# An antibody Fv on the helical face of acylphosphatase

The surface of acylphosphatase covered by this Fv consisted of two helices and the loop residue leading into the second. The first helix offered an arginine and a leucine, while the second presented a low stretch of alanines and glycine ending in bulkier tryptophans.

Target sequence: MQAARFVVSGVVQGVWYRASTRERAVALGLVGHARNQTDGSVEVVAAGSAAALGALEAWLWQGPPAATVEAVTRTPCAVPPTEDFVTG

Starting Fv: VH: EVQLVESGAEVKKPGSSVKVSCKASGYTDDKYAWHWVRQAPGQGLEWMGGIITVSGTAYYAQKFQGRVTITADESTSTAYMELSSLRSEDTAVYYCARSKLARVGVLDVWGQGTTVTVSS VL: QSALTQPASVSGSLGQSVTISCTGTSSDIGGFNLVSWYQQHPGKAPNLMIYEGKRASGVSNRFSGSKSGNTASLTISGLQAEDEADYYCSSLNGDDFNVFGGGTKLTVL

Predicted starting complex, target first:
Amino acid sequence: MQAARFVVSGVVQGVWYRASTRERAVALGLVGHARNQTDGSVEVVAAGSAAALGALEAWLWQGPPAATVEAVTRTPCAVPPTEDFVTG
Amino acid sequence: EVQLVESGAEVKKPGSSVKVSCKASGYTDDKYAWHWVRQAPGQGLEWMGGIITVSGTAYYAQKFQGRVTITADESTSTAYMELSSLRSEDTAVYYCARSKLARVGVLDVWGQGTTVTVSS
Amino acid sequence: QSALTQPASVSGSLGQSVTISCTGTSSDIGGFNLVSWYQQHPGKAPNLMIYEGKRASGVSNRFSGSKSGNTASLTISGLQAEDEADYYCSSLNGDDFNVFGGGTKLTVL
């Protein structure tokens, strides 16, 4: 089990980005969270297999139709203490 | 409609390398990932690896780790797969394929295949 | 790396329905949410038929995909001669974006 932290910038708040991210993460069998940040970005922390994390990362660059993604930054992180994927 | 056109057939000696190119033409409105899938004569499909264009990150099947290099040149809409230390069991048809970023692993467009023959 | 298990062959008569199964090992549980199916005629590149239970663009509604637990199924109704082909399932497997099943040869009688 591997974990990663993604910071997604662009027009990504108020466009169903967190909810869509959760839906995709659950389909990939990932646990973690997607949270709006005060600077307008979305933080996504996810844990699971390497291929599932790579697939999530690819999806994050696209997002839901209303989003415009400018950047996705990935860094390693600790496995979050959760068994599901939540939004906040 | 997106079309993928691969480079021509190759005959190689054991121990050498091969580099297959795959060029996309036609409309593509989305960001995408490139994939390489091979098929030995009479055998099934085998995923080799892929590259996500927006990040430049390449992913490789464990079997090919260390022998395969996948790159892309977005200015020419072209991807490359290089396989080194060729053996006779690498004789196969090599397909490039594309996926949308939203569904990585869903290979919705395929090239025509490149036959690589490895013989001494 | 886990294998996806498909029957080597299946057959059906014109106009009938057939189902092709694709079963993962216990390590593939999360990956089966993203199962795809490909059709390959001799000498041709594969074509995407089904992804995540949905038909790819231009695919006949005679083709449908479903999943239950560790088993995905491709069902082809109203079999026609052109359905005779090899069929592959694929899914995520740990470190790989794709792992293909061994393939199933469909014969139309």
């Amino acid at each position: 089990m591997q974990a990663a932290r993604f910071v997604v910038s662009g027009v990504v708040q108020g466009v169903w980005y967190r909810a869509s991210t959760r839906e995709r993460a659950v389909a990939l069998g990932l646990v973690g969270h997607a949270r709006n940040q005060t600077d307008g970005s979305v933080e996504v922390v996810a844990a699971g297999s390497a291929a599932a994390l790579g697939a999530l990362e690819a999806w994050l660059w696209q997002g839901p139709p209303a989003a415009t993604v400018e950047a996705v930054t990935r860094t390693p992180c600790a496995v979050p203490p959760t068994e599901d994927f939540v939004t906040g | 409609e997106v079309q993928l056109v691969e480079s021509g057939a190759e005959v190689k000696k054991p121990g050498s390398s091969v580099k297959v190119s795959c060029k996309a033409s036609g409309y593509t409105d989305d960001k995408y990932a490139w994939h390489w899938v091979r098929q030995a004569p009479g055998q099934g499909l085998e995923w080799m690896g892929g590259i996500i264009t927006v990040s430049g990150t390449a992913y490789y099947a464990q079997k090919f780790q260390g022998r395969v290099t996948i790159t892309a040149d977005e200015s020419t809409s072209t991807a490359y797969m290089e396989l080194s230390s060729l053996r006779s069991e690498d004789t196969a048809v090599y397909y490039c394929a594309r996926s949308k970023l939203a569904r990585v692993g869903v290979l919705d467009v395929w090239g025509q295949g490149t036959t690589v023959t490895v013989s001494s | 790396q886990s294998a996806l298990t498909q029957p080597a062959s299946v057959s059906g008569s014109l106009g009938q329905s057939v189902t092709i199964s694709c079963t993962g090992t216990s390590s593939d549980i999360g990956g089966f949410n993203l199962v795809s199916w490909y059709q390959q005629h001799p000498g041709k590149a594969p074509n995407l038929m089904i992804y995540e239970g949905k038909r790819a663009s231009g695919v006949s509604n005679r083709f449908s995909g479903s999943k239950s637990g560790n088993t995905a199924s491709l069902t082809i109704s109203g079999l026609q001669a052109e359905d005779e082909a090899d069929y592959y399932c694929s899914s995520l497997n740990g470190d790989d974006f794709n792992v293909f099943g061994g393939g199933t040869k469909l014969t139309v009688l």

Binder residues carry HC or LC for the heavy or light chain and are numbered sequentially along each, not by an antibody scheme. Every structure and outcome here came from computation, with no affinity measured. Each trial was compared with the baseline, the best design up to that point.

## CDR-L3 at the start of the second helix

In trial 1, HC Lys31→Arg with LC Gly94→Asp yielded a binder predicted to grip the target less firmly than the starting design. The LC Gly94 backbone had hydrogen-bonded to target Ser49 and Ala51. The variant bound in another orientation, with LC Asp94 against target Arg18, Thr87 and Gly88, while HC Arg31 lost the lysine's faint contact with target Gln62. There may have been no room for an aspartate at the original site.

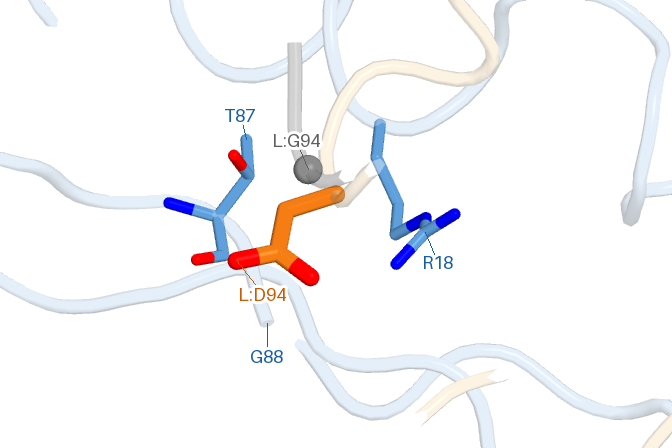
LC Gly94→Asp with the old binder laid onto the new pose, showing the old residue in gray, the new in orange, and target Arg18, Thr87 and Gly88 in blue. Throughout, dashed lines are the polar contacts of just the one model drawn; the text follows the consensus of the predictions, so the two can differ.

In trial 2, LC Gly94→Arg and LC Phe97→Val made the binder far inferior to the baseline in predicted binding. LC Phe97 had lain over target Ala51 and Gly54, where small residues let a ring approach the helix closely. The variant could not be placed reliably, so crowding by arginine and poor coverage by valine remained conjectures.

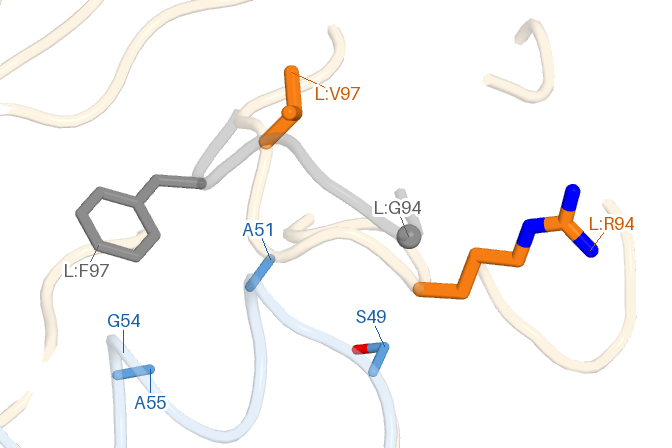
LC Gly94→Arg and LC Phe97→Val, laid onto the earlier pose beside target Ser49, Ala51, Gly54 and Ala55.

## CDR-H2 along the second helix

The trial 3 variant, HC Val54→Met with LC Glu52→Gln, showed greatly reduced computed binding. HC Val54 had rested on target Trp61, and LC Glu52 had formed a salt bridge with target Arg24. No dependable arrangement emerged for the variant. Either the longer methionine or the loss of the negative charge could have been responsible.

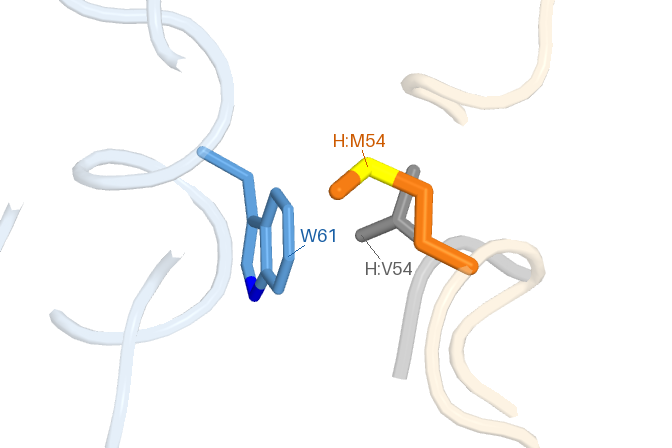
HC Val54→Met, laid onto the earlier pose beside target Trp61.

When HC Asp30→Ser and HC Ile52→Tyr were introduced in trial 4, the modelled complex was weaker. HC Ser30 grazed target Gln62, whereas the aspartate had made no lasting contact. HC Tyr52 sat on target Ala58 as isoleucine had, but HC Tyr59 lost its packing against target Gly54. The added ring may have displaced that neighbour.

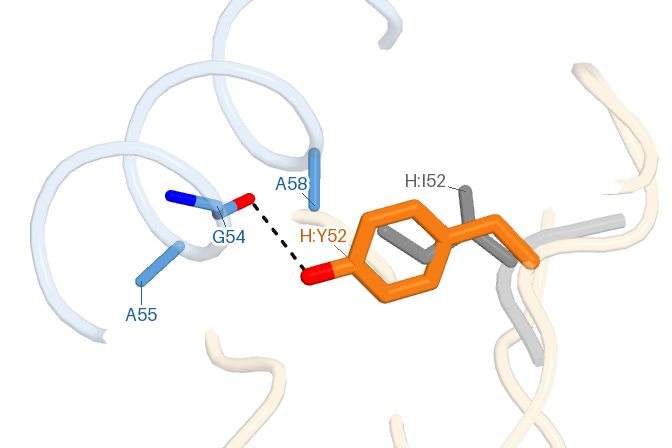
HC Ile52→Tyr beside target Gly54, Ala55 and Ala58.

Swapped into the baseline in trial 5, HC Val54→Ile and LC Asn93→Ala boosted predicted binding. HC Ile54 stayed on target Trp61, and its extra carbon may have covered more of the indole while retaining valine's branched shape. LC Ala93 brushed target Ala51, which the asparagine had not steadily reached. Either change could have helped, and both were carried forward.

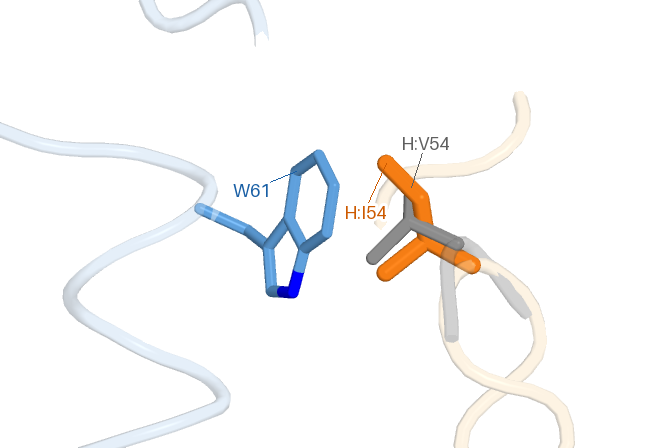
HC Val54→Ile beside target Trp61.

## The light-chain loops and CDR-H3

In trial 6, LC Gly94→Asp with LC Phe97→Leu gave a binder expected to hold the target less firmly than the new baseline. The backbone hydrogen bond to target Ala51 disappeared, as did the ring covering target Ala51 and Gly54. The Fv settled elsewhere, with LC Asp94 hydrogen-bonded to target Thr87 and LC Leu97 skimming target Trp16 and Ala19, apparently a poor exchange.

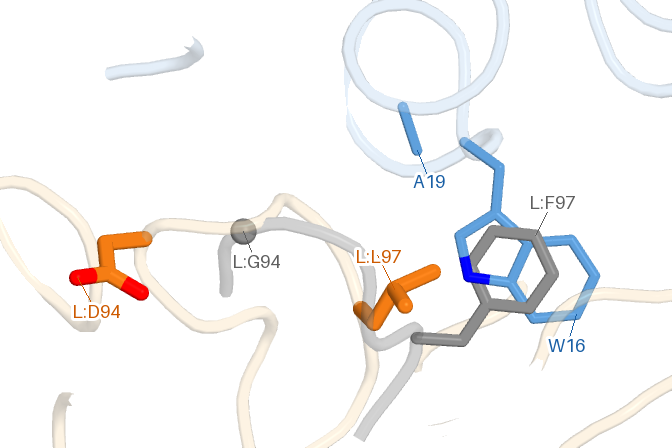
LC Phe97→Leu and LC Gly94→Asp with target Trp16 and Ala19, the old binder laid onto the new pose.

For binding the target, LC Phe32→Tyr and LC Gly94→Asp in trial 7 were predicted to leave the Fv far inferior to the baseline. LC Tyr32 lost the phenylalanine's marginal contact with target Ala27. The Fv shifted, and LC Asp94 again traded target Ala51 for Thr87. That recurrence with different partner changes pointed to the aspartate as the cause of the movement.

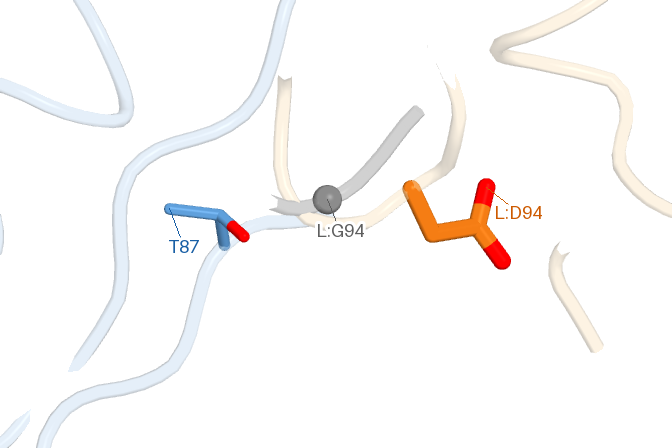
LC Gly94→Asp near target Thr87, the old binder laid onto the new pose.

The trial 8 variant, HC Val104→Ile with LC Leu34→Lys, showed sharply reduced binding in the prediction. HC Val104 had fitted against target Ala55 and Ala58, and LC Leu34 against target Leu28. Placing a charge on that leucine was plausibly costly, and isoleucine may have crowded the alanines, but there was no trustworthy structure to check either idea.

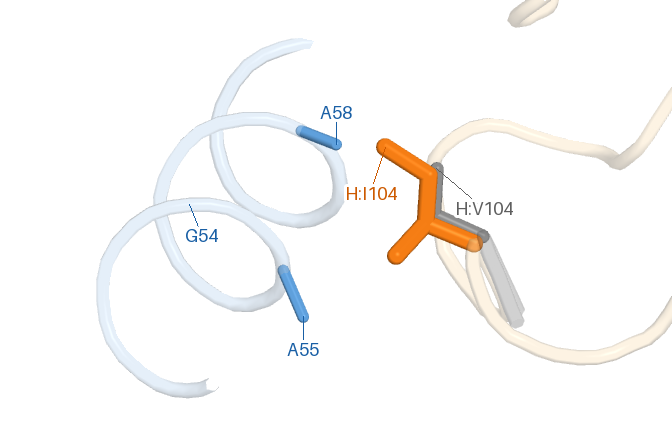
HC Val104→Ile, laid onto the earlier pose beside target Gly54, Ala55 and Ala58.

## Around target Gly54

When HC Tyr59→Trp and LC Asp96→Glu were introduced in trial 9, the computed complex was about as tight as before. HC Trp59 met target Gly54 more lightly than tyrosine had, and LC Glu96, like the aspartate, only just reached target Ala51. These conservative changes seemed tolerated, but neither was kept.

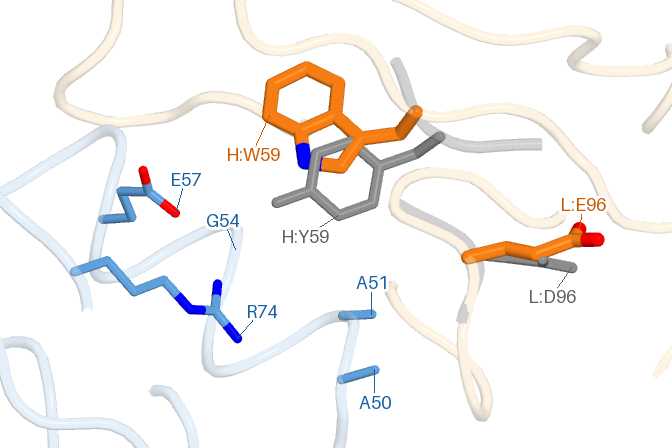
HC Tyr59→Trp and LC Asp96→Glu with target Ala50, Ala51, Gly54, Glu57 and Arg74.

Placed in the baseline in trial 10, HC Tyr59→Thr and LC Leu92→Val severely impaired predicted binding. HC Thr59 no longer reached target Gly54, and LC Val92 kept target Ala51 but lost Ala52. HC Lys31 gained a hydrogen bond to the backbone of target Trp61, which apparently did not make up for two shortened side chains.

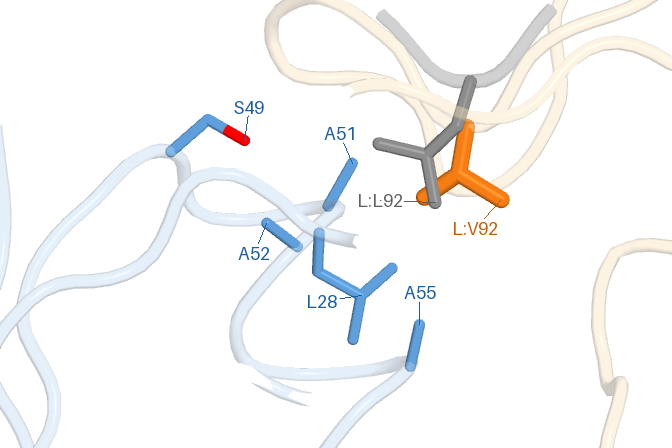
LC Leu92→Val among target Leu28, Ser49, Ala51, Ala52 and Ala55.

In trial 11, HC Ser55→Met with HC Arg103→Tyr yielded a binder modelled to grip more firmly than the baseline. Neither original residue had engaged the target consistently. HC Met55 now lay across target Glu57, Ala58 and Trp61, while HC Tyr103 leaned on target Arg24, probably a better neighbour for it than another positive charge. This packing seemed to outweigh two losses: the backbone hydrogen bond from HC Leu101 to target Trp59, and the contact of HC Val104 with target Ala58. Both changes joined the baseline, their separate contributions unknown.

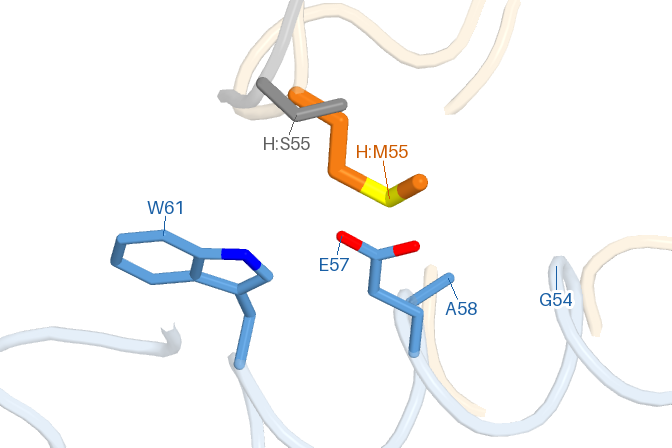
HC Ser55→Met beside target Gly54, Glu57, Ala58 and Trp61.

## The light chain across both helices

Tried on this baseline in trial 12, LC Gly94→Asp and LC Phe97→Leu made the Fv a far inferior binder by prediction. It shifted, taking LC Asp94 to target Thr87 and leaving LC Leu97 loosely against target Trp16 and Ala19. The original contacts at both positions went, along with those of HC Ile52 on target Ala58 and LC Leu92 on target Ala51 and Ala52. The added heavy-chain packing had not rescued this pair.

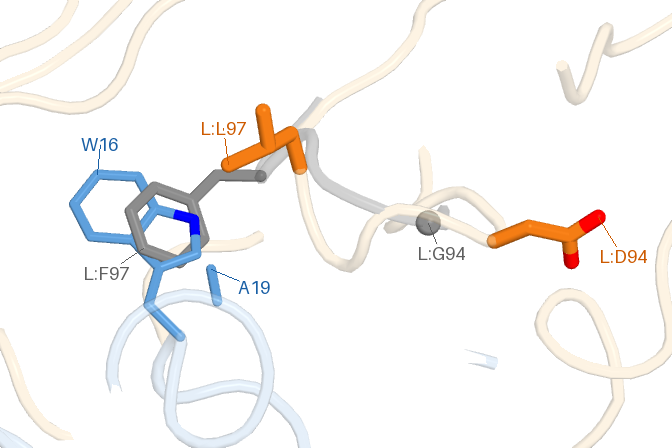
LC Gly94→Asp and LC Phe97→Leu with target Trp16 and Ala19, the old binder laid onto the new pose.

The trial 13 variant, LC Leu34→Ala with LC Phe97→Leu, showed much lower computed binding. The leucine had covered target Leu28, and the phenylalanine target Ala51, Gly54 and Ala55. Trimming both probably removed too much nonpolar contact, although the variant found no convincing placement to inspect.

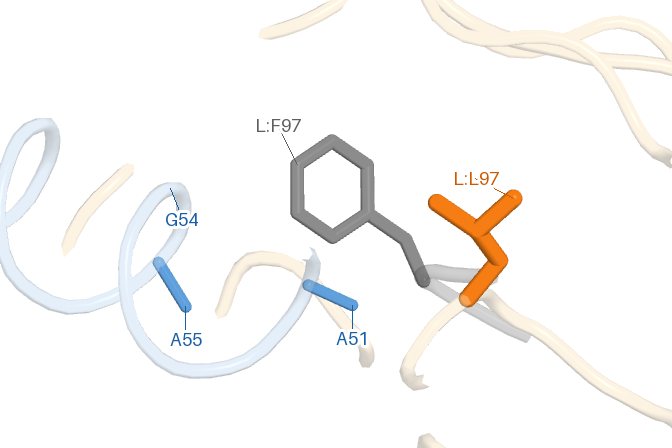
LC Phe97→Leu, laid onto the earlier pose beside target Ala51, Gly54 and Ala55.

With LC Glu52→Tyr and LC Leu92→Met introduced in trial 14, the predicted complex was weaker. LC Tyr52 gave up the salt bridge to target Arg24 and found no stable replacement. LC Met92 kept target Ala51 and exchanged Ala52 for Leu28 and Ala55, while HC Val104 regained target Ala58. With packing largely preserved, the missing salt bridge was the likelier cause.

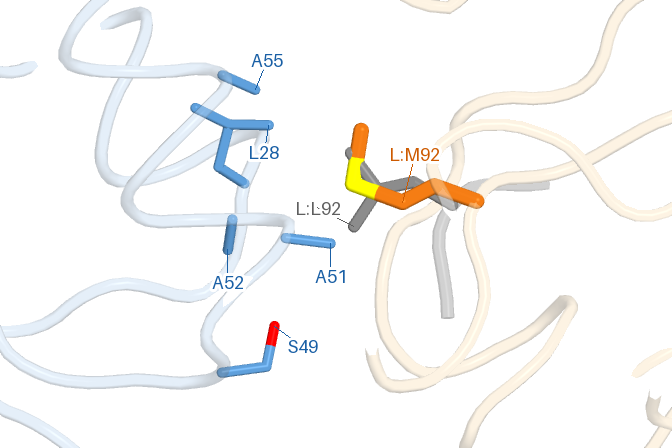
LC Leu92→Met among target Leu28, Ser49, Ala51, Ala52 and Ala55.

Swapped in for trial 15, LC Leu92→Val and LC Asp95→Glu impaired modelled binding. LC Val92 again fell short of target Ala52, and LC Glu95 lost the aspartate's slight contact with target Ala50 and Ala51. Target Ala58 regained HC Val104 but lost HC Ile52. Together with trial 10, this suggested that valine was too short here, though it was never tested alone.

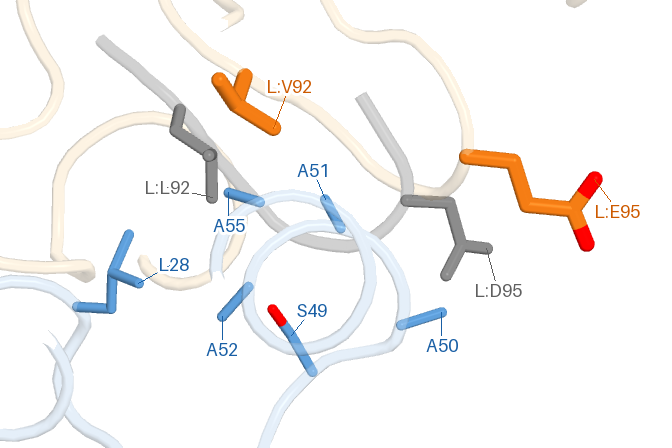
LC Leu92→Val and LC Asp95→Glu with target Leu28, Ser49, Ala50, Ala51, Ala52 and Ala55.

## The whole interface

The best design came from trial 11 and was predicted to bind better than the start, with a confidently modelled interface. It carried HC Val54→Ile, HC Ser55→Met, HC Arg103→Tyr and LC Asn93→Ala.

Final Fv: VH: EVQLVESGAEVKKPGSSVKVSCKASGYTDDKYAWHWVRQAPGQGLEWMGGIITIMGTAYYAQKFQGRVTITADESTSTAYMELSSLRSEDTAVYYCARSKLAYVGVLDVWGQGTTVTVSS VL: QSALTQPASVSGSLGQSVTISCTGTSSDIGGFNLVSWYQQHPGKAPNLMIYEGKRASGVSNRFSGSKSGNTASLTISGLQAEDEADYYCSSLAGDDFNVFGGGTKLTVL

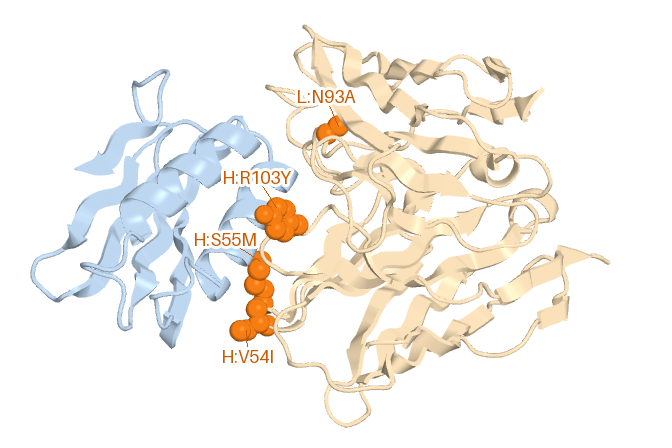
The final complex, with the target in pale blue, the binder in pale orange and side chains differing from the start as orange spheres.

The predictions favoured nonpolar cover along the target's second helix: LC Leu92 and aromatic LC Phe97 over the small residues near Ala51, HC Ile52 and HC Leu101 on Ala58, and HC Ile54 and HC Met55 on Trp61. At the start of that helix they favoured LC Gly94, with its backbone hydrogen-bonded to target Ser49 and Ala51. On the first helix, they favoured hydrophobic LC Leu34 against target Leu28, with acidic LC Glu52 and aromatic HC Tyr103 at target Arg24.

Because all changes came in pairs, the warnings are inferences. The predictions argued against a charged side chain replacing LC Gly94 or LC Leu34, removing the charge of LC Glu52, putting a ring in place of HC Ile52, and shrinking LC Leu34, LC Leu92, LC Phe97 or HC Tyr59.